# Design review of an antibody Fv against a bacterial DUF1858 protein

A methionine set among the alanines of a helix is the most distinctive residue of this site on a bacterial DUF1858 domain-containing protein. The binder is an antibody Fv, numbered sequentially along each chain. All structures and changes in binding described here come from computation, with none measured.

Target sequence: MTERINKDMIIADMLKIDAGIAAILMASGMHCIGCPSAQGESLSEAAMVHGLDADELVATVNDYLAKK

Starting design: VH: EVQLVQSGAEVKKPGESLKISCKGSGYDFRYYFVGWVRQMPGKGLEWMGMILPLFSKTYYSEKFKVQVTISADKSISTAYLQWSSLKASDTAMYYCARLDVGLGLALAYWGQGTLVTVSS VL: DIVMTQTPLSLSVTPGQPASISCRSSQSIPKNDMLASVHWYLQKPGQSPQLLIYEFSKRASGVPDRFSGSGSGTDFTLKISRVEAEDVGVYYCMQVSEGILTFGQGTKVEIK

Co-folded model of the target and the binder:
Amino acid sequence: MTERINKDMIIADMLKIDAGIAAILMASGMHCIGCPSAQGESLSEAAMVHGLDADELVATVNDYLAKK
Amino acid sequence: EVQLVQSGAEVKKPGESLKISCKGSGYDFRYYFVGWVRQMPGKGLEWMGMILPLFSKTYYSEKFKVQVTISADKSISTAYLQWSSLKASDTAMYYCARLDVGLGLALAYWGQGTLVTVSS
Amino acid sequence: DIVMTQTPLSLSVTPGQPASISCRSSQSIPKNDMLASVHWYLQKPGQSPQLLIYEFSKRASGVPDRFSGSGSGTDFTLKISRVEAEDVGVYYCMQVSEGILTFGQGTKVEIK
Repeated sequence: MTERINKDMIIADMLKIDAGIAAILMASGMHCIGCPSAQGESLSEAAMVHGLDADELVATVNDYLAKK
Repeated sequence: EVQLVQSGAEVKKPGESLKISCKGSGYDFRYYFVGWVRQMPGKGLEWMGMILPLFSKTYYSEKFKVQVTISADKSISTAYLQWSSLKASDTAMYYCARLDVGLGLALAYWGQGTLVTVSS
Repeated sequence: DIVMTQTPLSLSVTPGQPASISCRSSQSIPKNDMLASVHWYLQKPGQSPQLLIYEFSKRASGVPDRFSGSGSGTDFTLKISRVEAEDVGVYYCMQVSEGILTFGQGTKVEIK
């Protein structure tokens, strides 16, 4: 399957895939991606907390992973 | 192998503009922050700011945010530090470094430094 | 902004003896946030800085095990169990918190 991550995936699991994912999330406005609450949150939950569009983040991350 | 290669030493006069460069190789330049660190002669390290090339997203320290411009050109894997009008107090060694968010933004790879001398 | 205060600012050590460098932050740095951290760097004479310890206590690649980092809250320590001649230089702590990075003033280590 071409889609490597989805918005229901736990942040901690996403960060294990590639270091570039963390950079994308931070640059998008997600400052607390390493904190305990974010470690157990899904991407959609964390995006909501930071006022971000989870679908856009998924698209950006999957585009990055596909170009690797 | 990850490498950061900086442009050569500069000798300038006050009021002149300057743009120094940092070229990254051995990794995908787009996805890692490049930071800039100043070291004035005989002094310690000072954080200036960083850029994520993917989005051209910049983060400046408060001290430097109006004094310099940080930019990047993804097509040639190069980050830049730029002054519109140099001052004698800008005389320093300037390092670029690659940060890794997965390492808590540690500066794991450093350029060789660019010495900038600004004098009448 | 968070201020990092290093002590001592200068240290003369007999070869083979231990050395300890302290770094105090103006605010607590949590350990349960991977974007909140303390790192240590060494700048040997005439060289670019190099990463020594990251994320409080993890040694960077190629760093001898005589170097160790520890601490929590506002107090952080770098220890060298047995100082060698190659360890001379200036040691810097650096904090990361909420996307803000700050170096300490540096501690110059010399052999006496």

In the starting model, heavy-chain residues cover target Ala23, Ile24, Met26 and Ala27 and extend to another helical stretch around target Tyr64 and Lys67. Light-chain residues meet target Leu15 and a loop carrying target Ile33 and Gly34. Each trial makes one substitution in the parent sequence, meaning the best design so far, and is compared with it.

Trial 1. Heavy-chain Phe33Met replaces a CDR-H1 ring that rests against target Ala23 and Met26. The variant is predicted to be a weaker binder than the parent sequence and is dropped. Its position on the target is uncertain, so the new contacts are unknown. Methionine is also hydrophobic, which suggests that the ring's flat, rigid shape matters here.

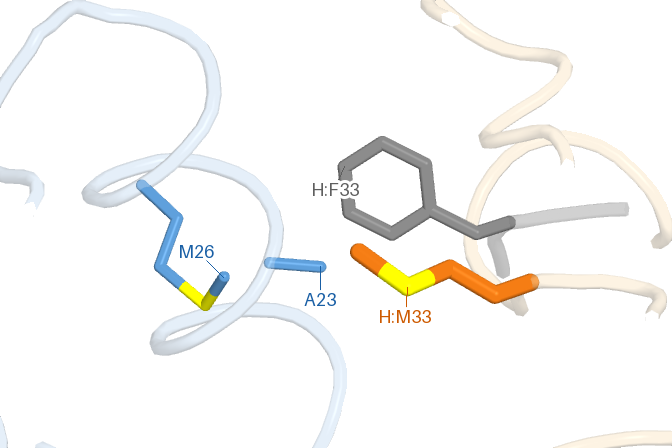
Heavy-chain Phe33Met, with the old side chain in gray, the new one in orange, and target Ala23 and Met26 in blue. In every panel, a dashed line is a polar contact in that particular model; the description keeps to bonds found in a majority of the models.

Trial 2. Heavy-chain Tyr32Arg changes a CDR-H1 residue that has no consistent contact with the target. In the prediction, the variant performs worse than the parent sequence, so tyrosine stays. No reliable model of the complex emerges, and direct contacts do not explain the loss. The tyrosine may help shape the loop that presents its aromatic neighbours.

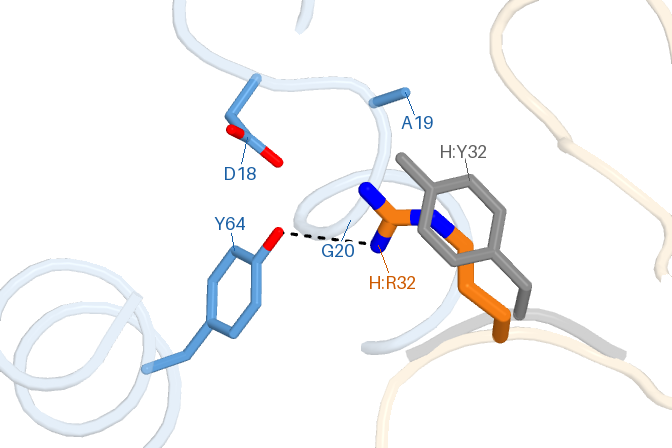
Heavy-chain Tyr32Arg, shown with target Asp18, Ala19, Gly20 and Tyr64.

Trial 3. Heavy-chain Leu52Ile moves the branch point of a CDR-H2 side chain that touches target Ala27. As modelled, the binder underperforms the parent sequence, and the substitution is not kept. The variant cannot be placed with confidence. Since size and hydrophobicity hardly change, branching next to the backbone may cost reach or crowd the loop.

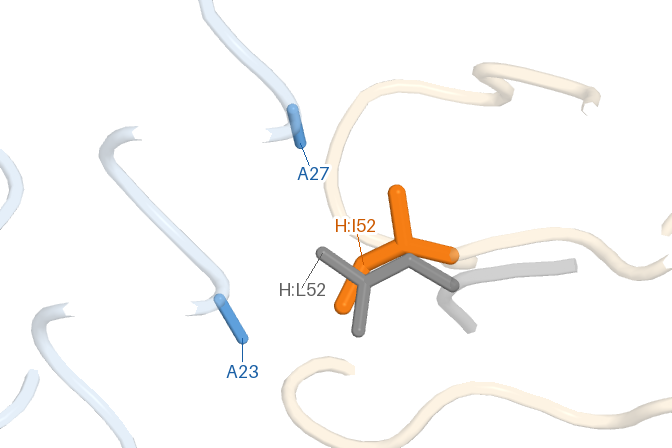
Heavy-chain Leu52Ile, shown with target Ala23 and Ala27.

Trial 4. Heavy-chain Tyr31Lys puts a flexible, positively charged side chain in CDR-H1, where the ring lies against target Ile24 and Tyr64. The variant's predicted binding falls short of the parent sequence's, and tyrosine is retained. The new contacts are unresolved, but lysine probably offers these two target residues a poorer nonpolar surface.

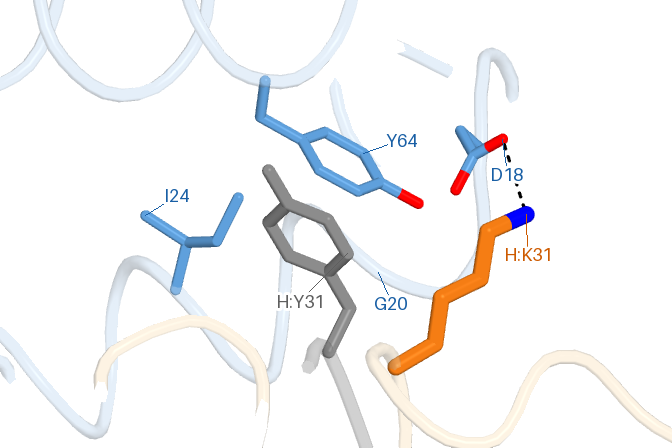
Heavy-chain Tyr31Lys, shown with target Asp18, Gly20, Ile24 and Tyr64.

Trial 5. Heavy-chain Phe55Ser exchanges a CDR-H2 ring that covers target Ile24 and Ala27 for a small polar group. The variant's computed grip on the target is looser than before, and the parent sequence stands. There is no dependable bound structure to inspect. Serine is likely too short and too polar to shield this hydrophobic part of the helix from water.

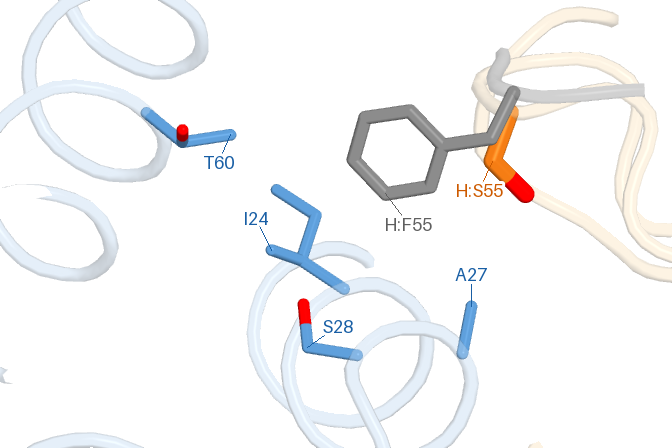
Heavy-chain Phe55Ser, laid onto the parent's pose, with target Ile24, Ala27, Ser28 and Thr60.

Trial 6. Heavy-chain Leu52Val shortens the CDR-H2 side chain that meets target Ala27. If valine is introduced, binding is expected to weaken, so it is not carried forward. The binding geometry is uncertain. Valine and isoleucine both branch next to the backbone, and their shared outcome suggests that this shape suits the position poorly.

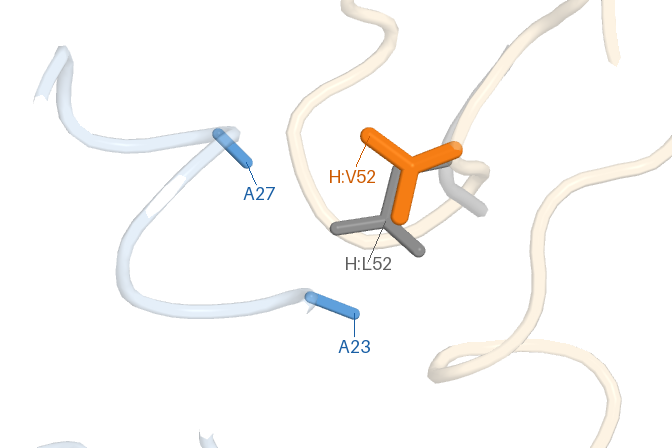
Heavy-chain Leu52Val, shown with target Ala23 and Ala27.

Trial 7. Light-chain Gly99Glu adds a side chain at a CDR-L3 position that only grazes target Met26. The variant is predicted to be a stronger binder than the parent sequence and takes its place. The glutamate lies against target Met26, and light-chain Leu35 gains contact with the same residue. The likely benefit is fuller enclosure of the methionine, since glutamate's methylene groups supply a surface that glycine lacks.

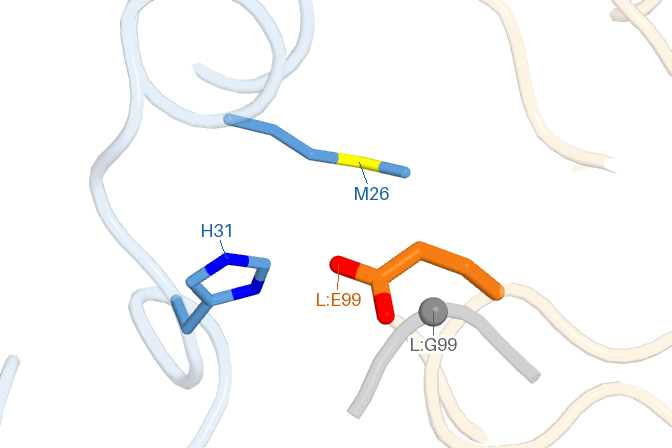
Light-chain Gly99Glu, shown with target Met26 and His31.

Trial 8. Heavy-chain Phe33Trp enlarges the CDR-H1 ring that sits on target Ala23 and Met26. Against the target, the variant is predicted to perform far worse than the parent sequence, and it is discarded. No trustworthy placement results, but the indole may be too bulky for the space. With methionine also unfavorable, the position appears to need both the shape and the size of phenylalanine.

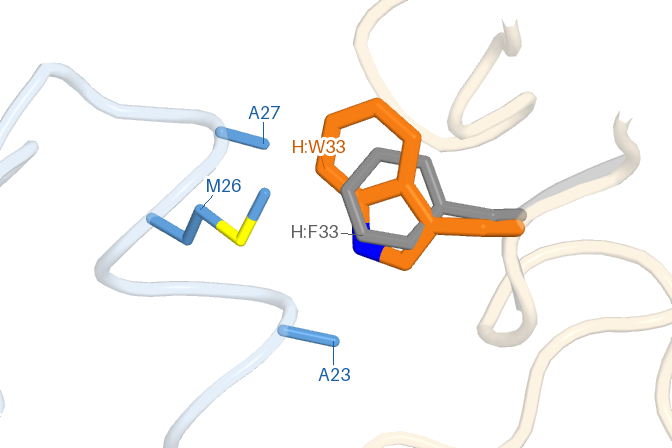
Heavy-chain Phe33Trp, shown with target Ala23, Met26 and Ala27.

Trial 9. Heavy-chain Leu52Arg brings a long, charged side chain to the CDR-H2 contact with target Ala27. In the computed comparison, the binder underperforms the parent sequence by a wide margin and is set aside. Its contacts cannot be assigned reliably. A plausible cause is the cost of burying a guanidinium group against a nonpolar helix face that offers no countercharge.

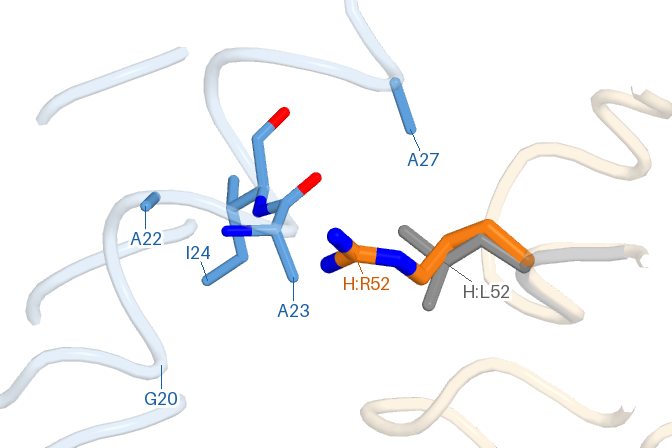
Heavy-chain Leu52Arg, laid onto the parent's pose, with target Gly20, Ala22, Ala23, Ile24 and Ala27.

Trial 10. Light-chain Leu35His alters a CDR-L1 residue that touches both target Met26 in the helix and target Ile33 in the loop. The variant's modelled binding falls far below that of the parent sequence, so leucine stays. The complex is too uncertain to show where histidine goes. Its polar, planar ring is probably a poor match for two hydrophobic side chains.

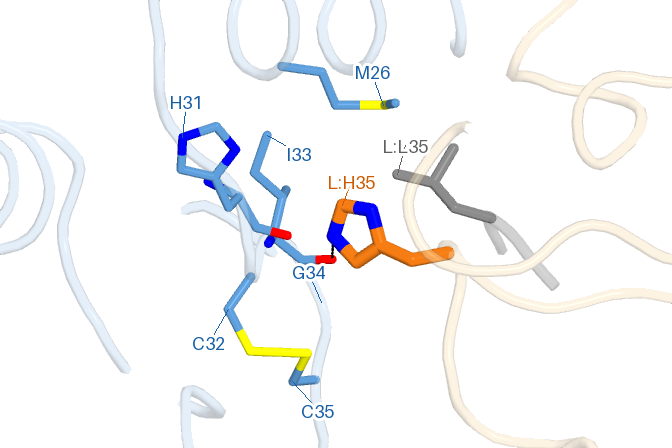
Light-chain Leu35His, shown with target Met26 and the target stretch from His31 to Cys35.

Trial 11. Light-chain Asn32Ile places a hydrophobic residue in CDR-L1, where asparagine brushes target Gly34 and Pro36. The predicted grip is about as tight as before, and the parent sequence is unchanged. Isoleucine settles against target Pro36. Light-chain Met34 gains target Gly34 but loses target Ala22, while light-chain Asp33 loses target Gly34. These gains and losses may roughly cancel.

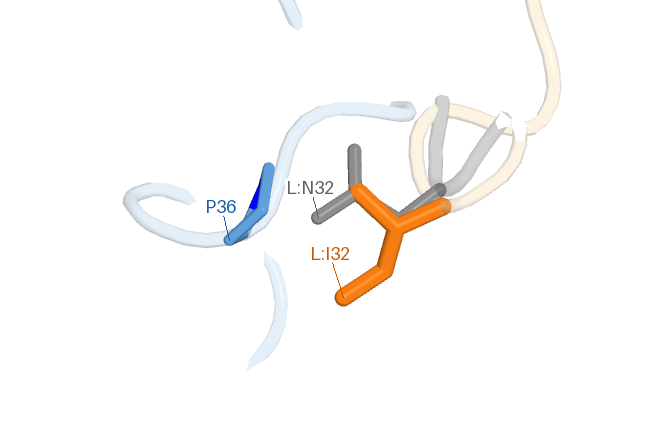
Light-chain Asn32Ile, shown with target Pro36.

Trial 12. Heavy-chain Tyr31Leu replaces the CDR-H1 tyrosine that contacts target Ile24 and Tyr64 and, in the current parent, hydrogen bonds to target Asp63. With leucine introduced, binding is predicted to weaken greatly, and the substitution is rejected. No clear binding mode emerges. Hydrophobicity alone seems insufficient, as leucine has neither the broad aromatic face nor the hydroxyl.

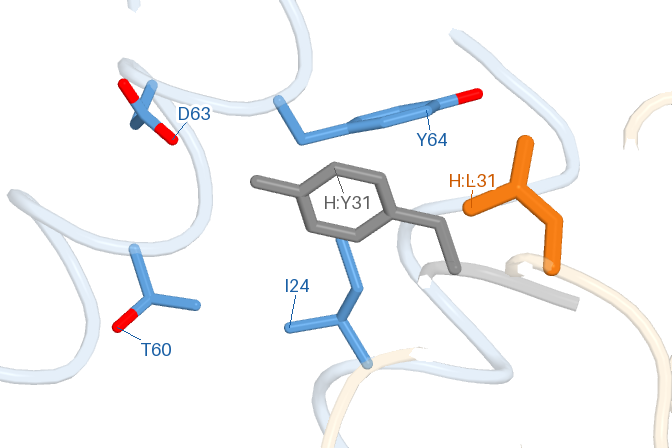
Heavy-chain Tyr31Leu, shown with target Ile24, Thr60, Asp63 and Tyr64.

Trial 13. Heavy-chain Tyr31Arg changes the same tyrosine, with its ring against target Ile24 and Tyr64 and its hydrogen bond to target Asp63. The variant is computed to be a far weaker binder than the parent sequence and is not kept. Arginine could in principle pair with the aspartate, but there is no reliable structure to show this. Taken with lysine and leucine, the result suggests that tyrosine's ring is hard to replace.

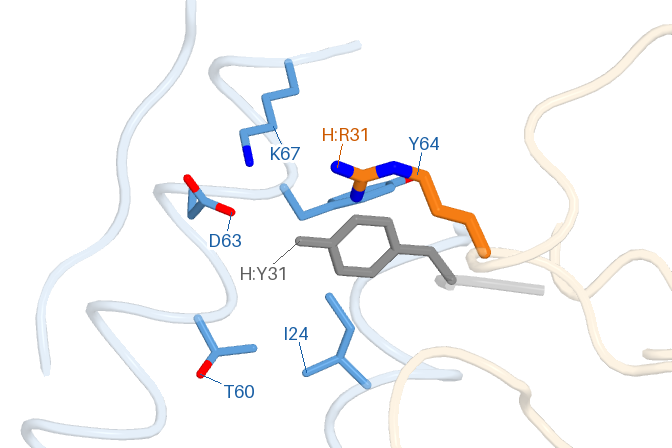
Heavy-chain Tyr31Arg, shown with target Ile24, Thr60, Asp63, Tyr64 and Lys67.

Trial 14. Heavy-chain Arg30Lys swaps one positive residue for another in CDR-H1, where arginine forms a salt bridge with target Asp63 and sits near the like charge of target Lys67. The variant is predicted to perform better than the parent sequence and becomes the new parent. Lysine remains near target Lys67, the salt bridge disappears, and light-chain Leu35 loses contact with target Met26. These changes do not account for the improvement.

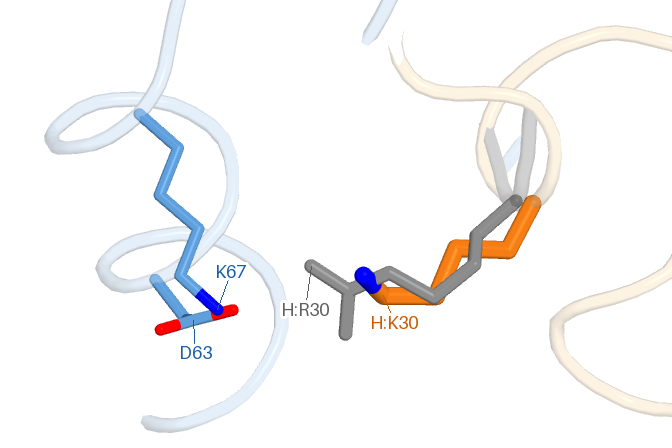
Heavy-chain Arg30Lys, shown with target Asp63 and Lys67.

Trial 15. Light-chain Leu101Tyr introduces a ring at a CDR-L3 position with no lasting target contact. As modelled, the binder performs much like the parent sequence, so leucine is retained. Tyrosine only just reaches target Met26. Elsewhere, light-chain Glu98 meets target Met26 and His31, and heavy-chain Val101 meets target Ala19. The added contacts apparently contribute little, a reminder that touching more of the target need not improve a design.

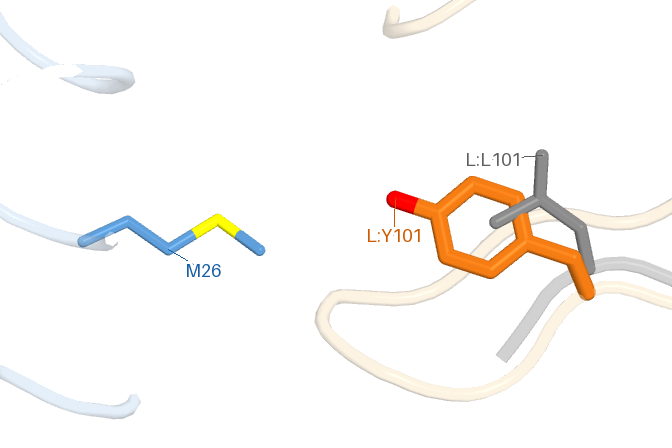
Light-chain Leu101Tyr, shown with target Met26.

Trial 16. Heavy-chain Leu52Tyr puts an aromatic ring at the CDR-H2 contact with target Ala27. The variant's predicted binding far outperforms that of the parent sequence, and the substitution is carried forward. Tyrosine spans target Ala23, Ile24 and Ala27. Heavy-chain Leu105 and light-chain Leu35 both gain contact with target Met26, while light-chain Met34 loses target Ala19. The small alanines probably leave a shallow surface that a flat, uncharged ring covers better than leucine, isoleucine, valine or arginine can.

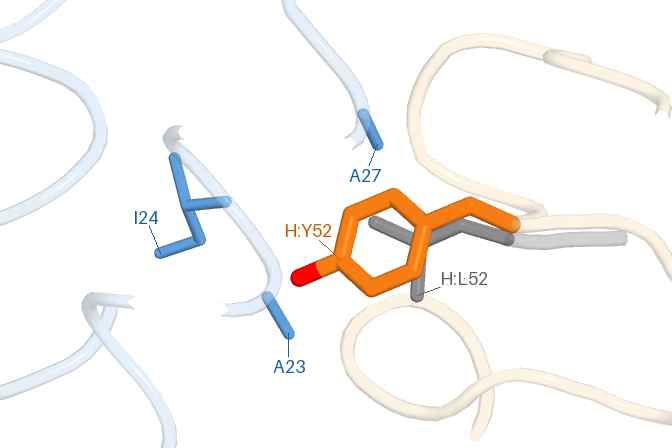
Heavy-chain Leu52Tyr, shown with target Ala23, Ile24 and Ala27.

Trial 17. Heavy-chain Lys30Ser removes the CDR-H1 positive charge that lies near target Lys67. If serine is introduced, binding is expected to stay about the same, and the parent sequence keeps lysine. Serine makes no consistent target contact, while heavy-chain Tyr31 now touches target Lys67. Repulsion between the lysines therefore seems minor, and the gain in trial 14 may owe more to removing arginine than to adding lysine.

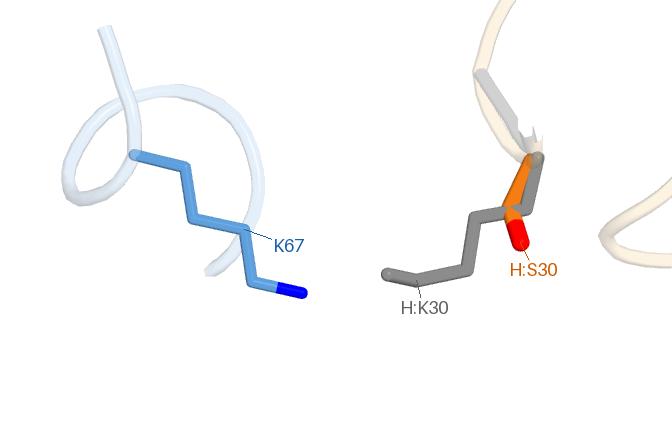
Heavy-chain Lys30Ser, shown with target Lys67.

The best design overall combines light-chain Gly99Glu with heavy-chain Arg30Lys and Leu52Tyr. It is predicted to bind far better than the starting design, and its interface is modelled with confidence.

Final design: VH: EVQLVQSGAEVKKPGESLKISCKGSGYDFKYYFVGWVRQMPGKGLEWMGMIYPLFSKTYYSEKFKVQVTISADKSISTAYLQWSSLKASDTAMYYCARLDVGLGLALAYWGQGTLVTVSS VL: DIVMTQTPLSLSVTPGQPASISCRSSQSIPKNDMLASVHWYLQKPGQSPQLLIYEFSKRASGVPDRFSGSGSGTDFTLKISRVEAEDVGVYYCMQVSEEILTFGQGTKVEIK

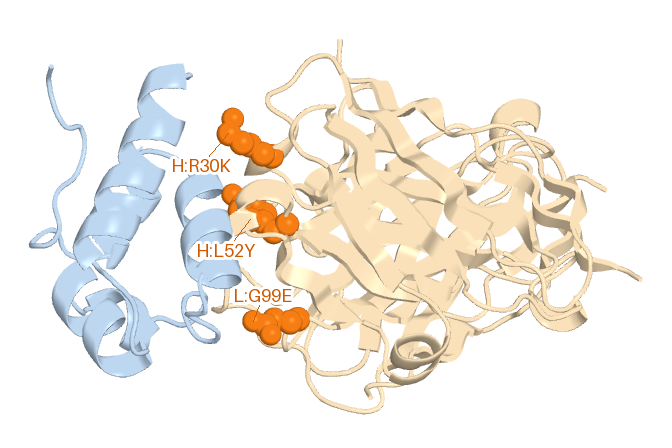
The whole final complex, with the target in pale blue, the binder in pale orange, and the side chains that differ from the start as orange spheres.

Against this target, the predictions favor aromatic cover for the helix face formed by Ala23, Ile24, Met26 and Ala27. Heavy-chain Tyr31 bridges target Ile24 and Tyr64, and heavy-chain Phe33 lies on target Ala23 and Met26. Heavy-chain Tyr52 and Phe55 share target Ile24 and Ala27. At each of these positions, the ring named fares better than every alternative tried.

They also favor surrounding target Met26 from both chains. In the final model, heavy-chain Phe33, Tyr59 and Leu105 meet it along with light-chain Leu35 and Glu99, and the glutamate also hydrogen bonds to target His31. Light-chain position 35 appears to need a nonpolar side chain, and light-chain position 99 one long enough to reach the methionine. A salt bridge from heavy-chain Asp28 to target Lys67 and a backbone hydrogen bond from light-chain Met34 to target Gly34 flank this core, though no trial tests either directly.

The predictions argue against charged or small polar residues in place of the rings, branching next to the backbone at heavy-chain position 52, leucine at heavy-chain position 31, and methionine or tryptophan at heavy-chain position 33. Heavy-chain Tyr32 is worth keeping despite its lack of steady contact, and arginine is best avoided at heavy-chain position 30. Lysine and serine serve about equally there, and light-chain positions 32 and 101 each tolerate the one substitution tried, so the room for variation appears to lie around the edges of the hydrophobic core.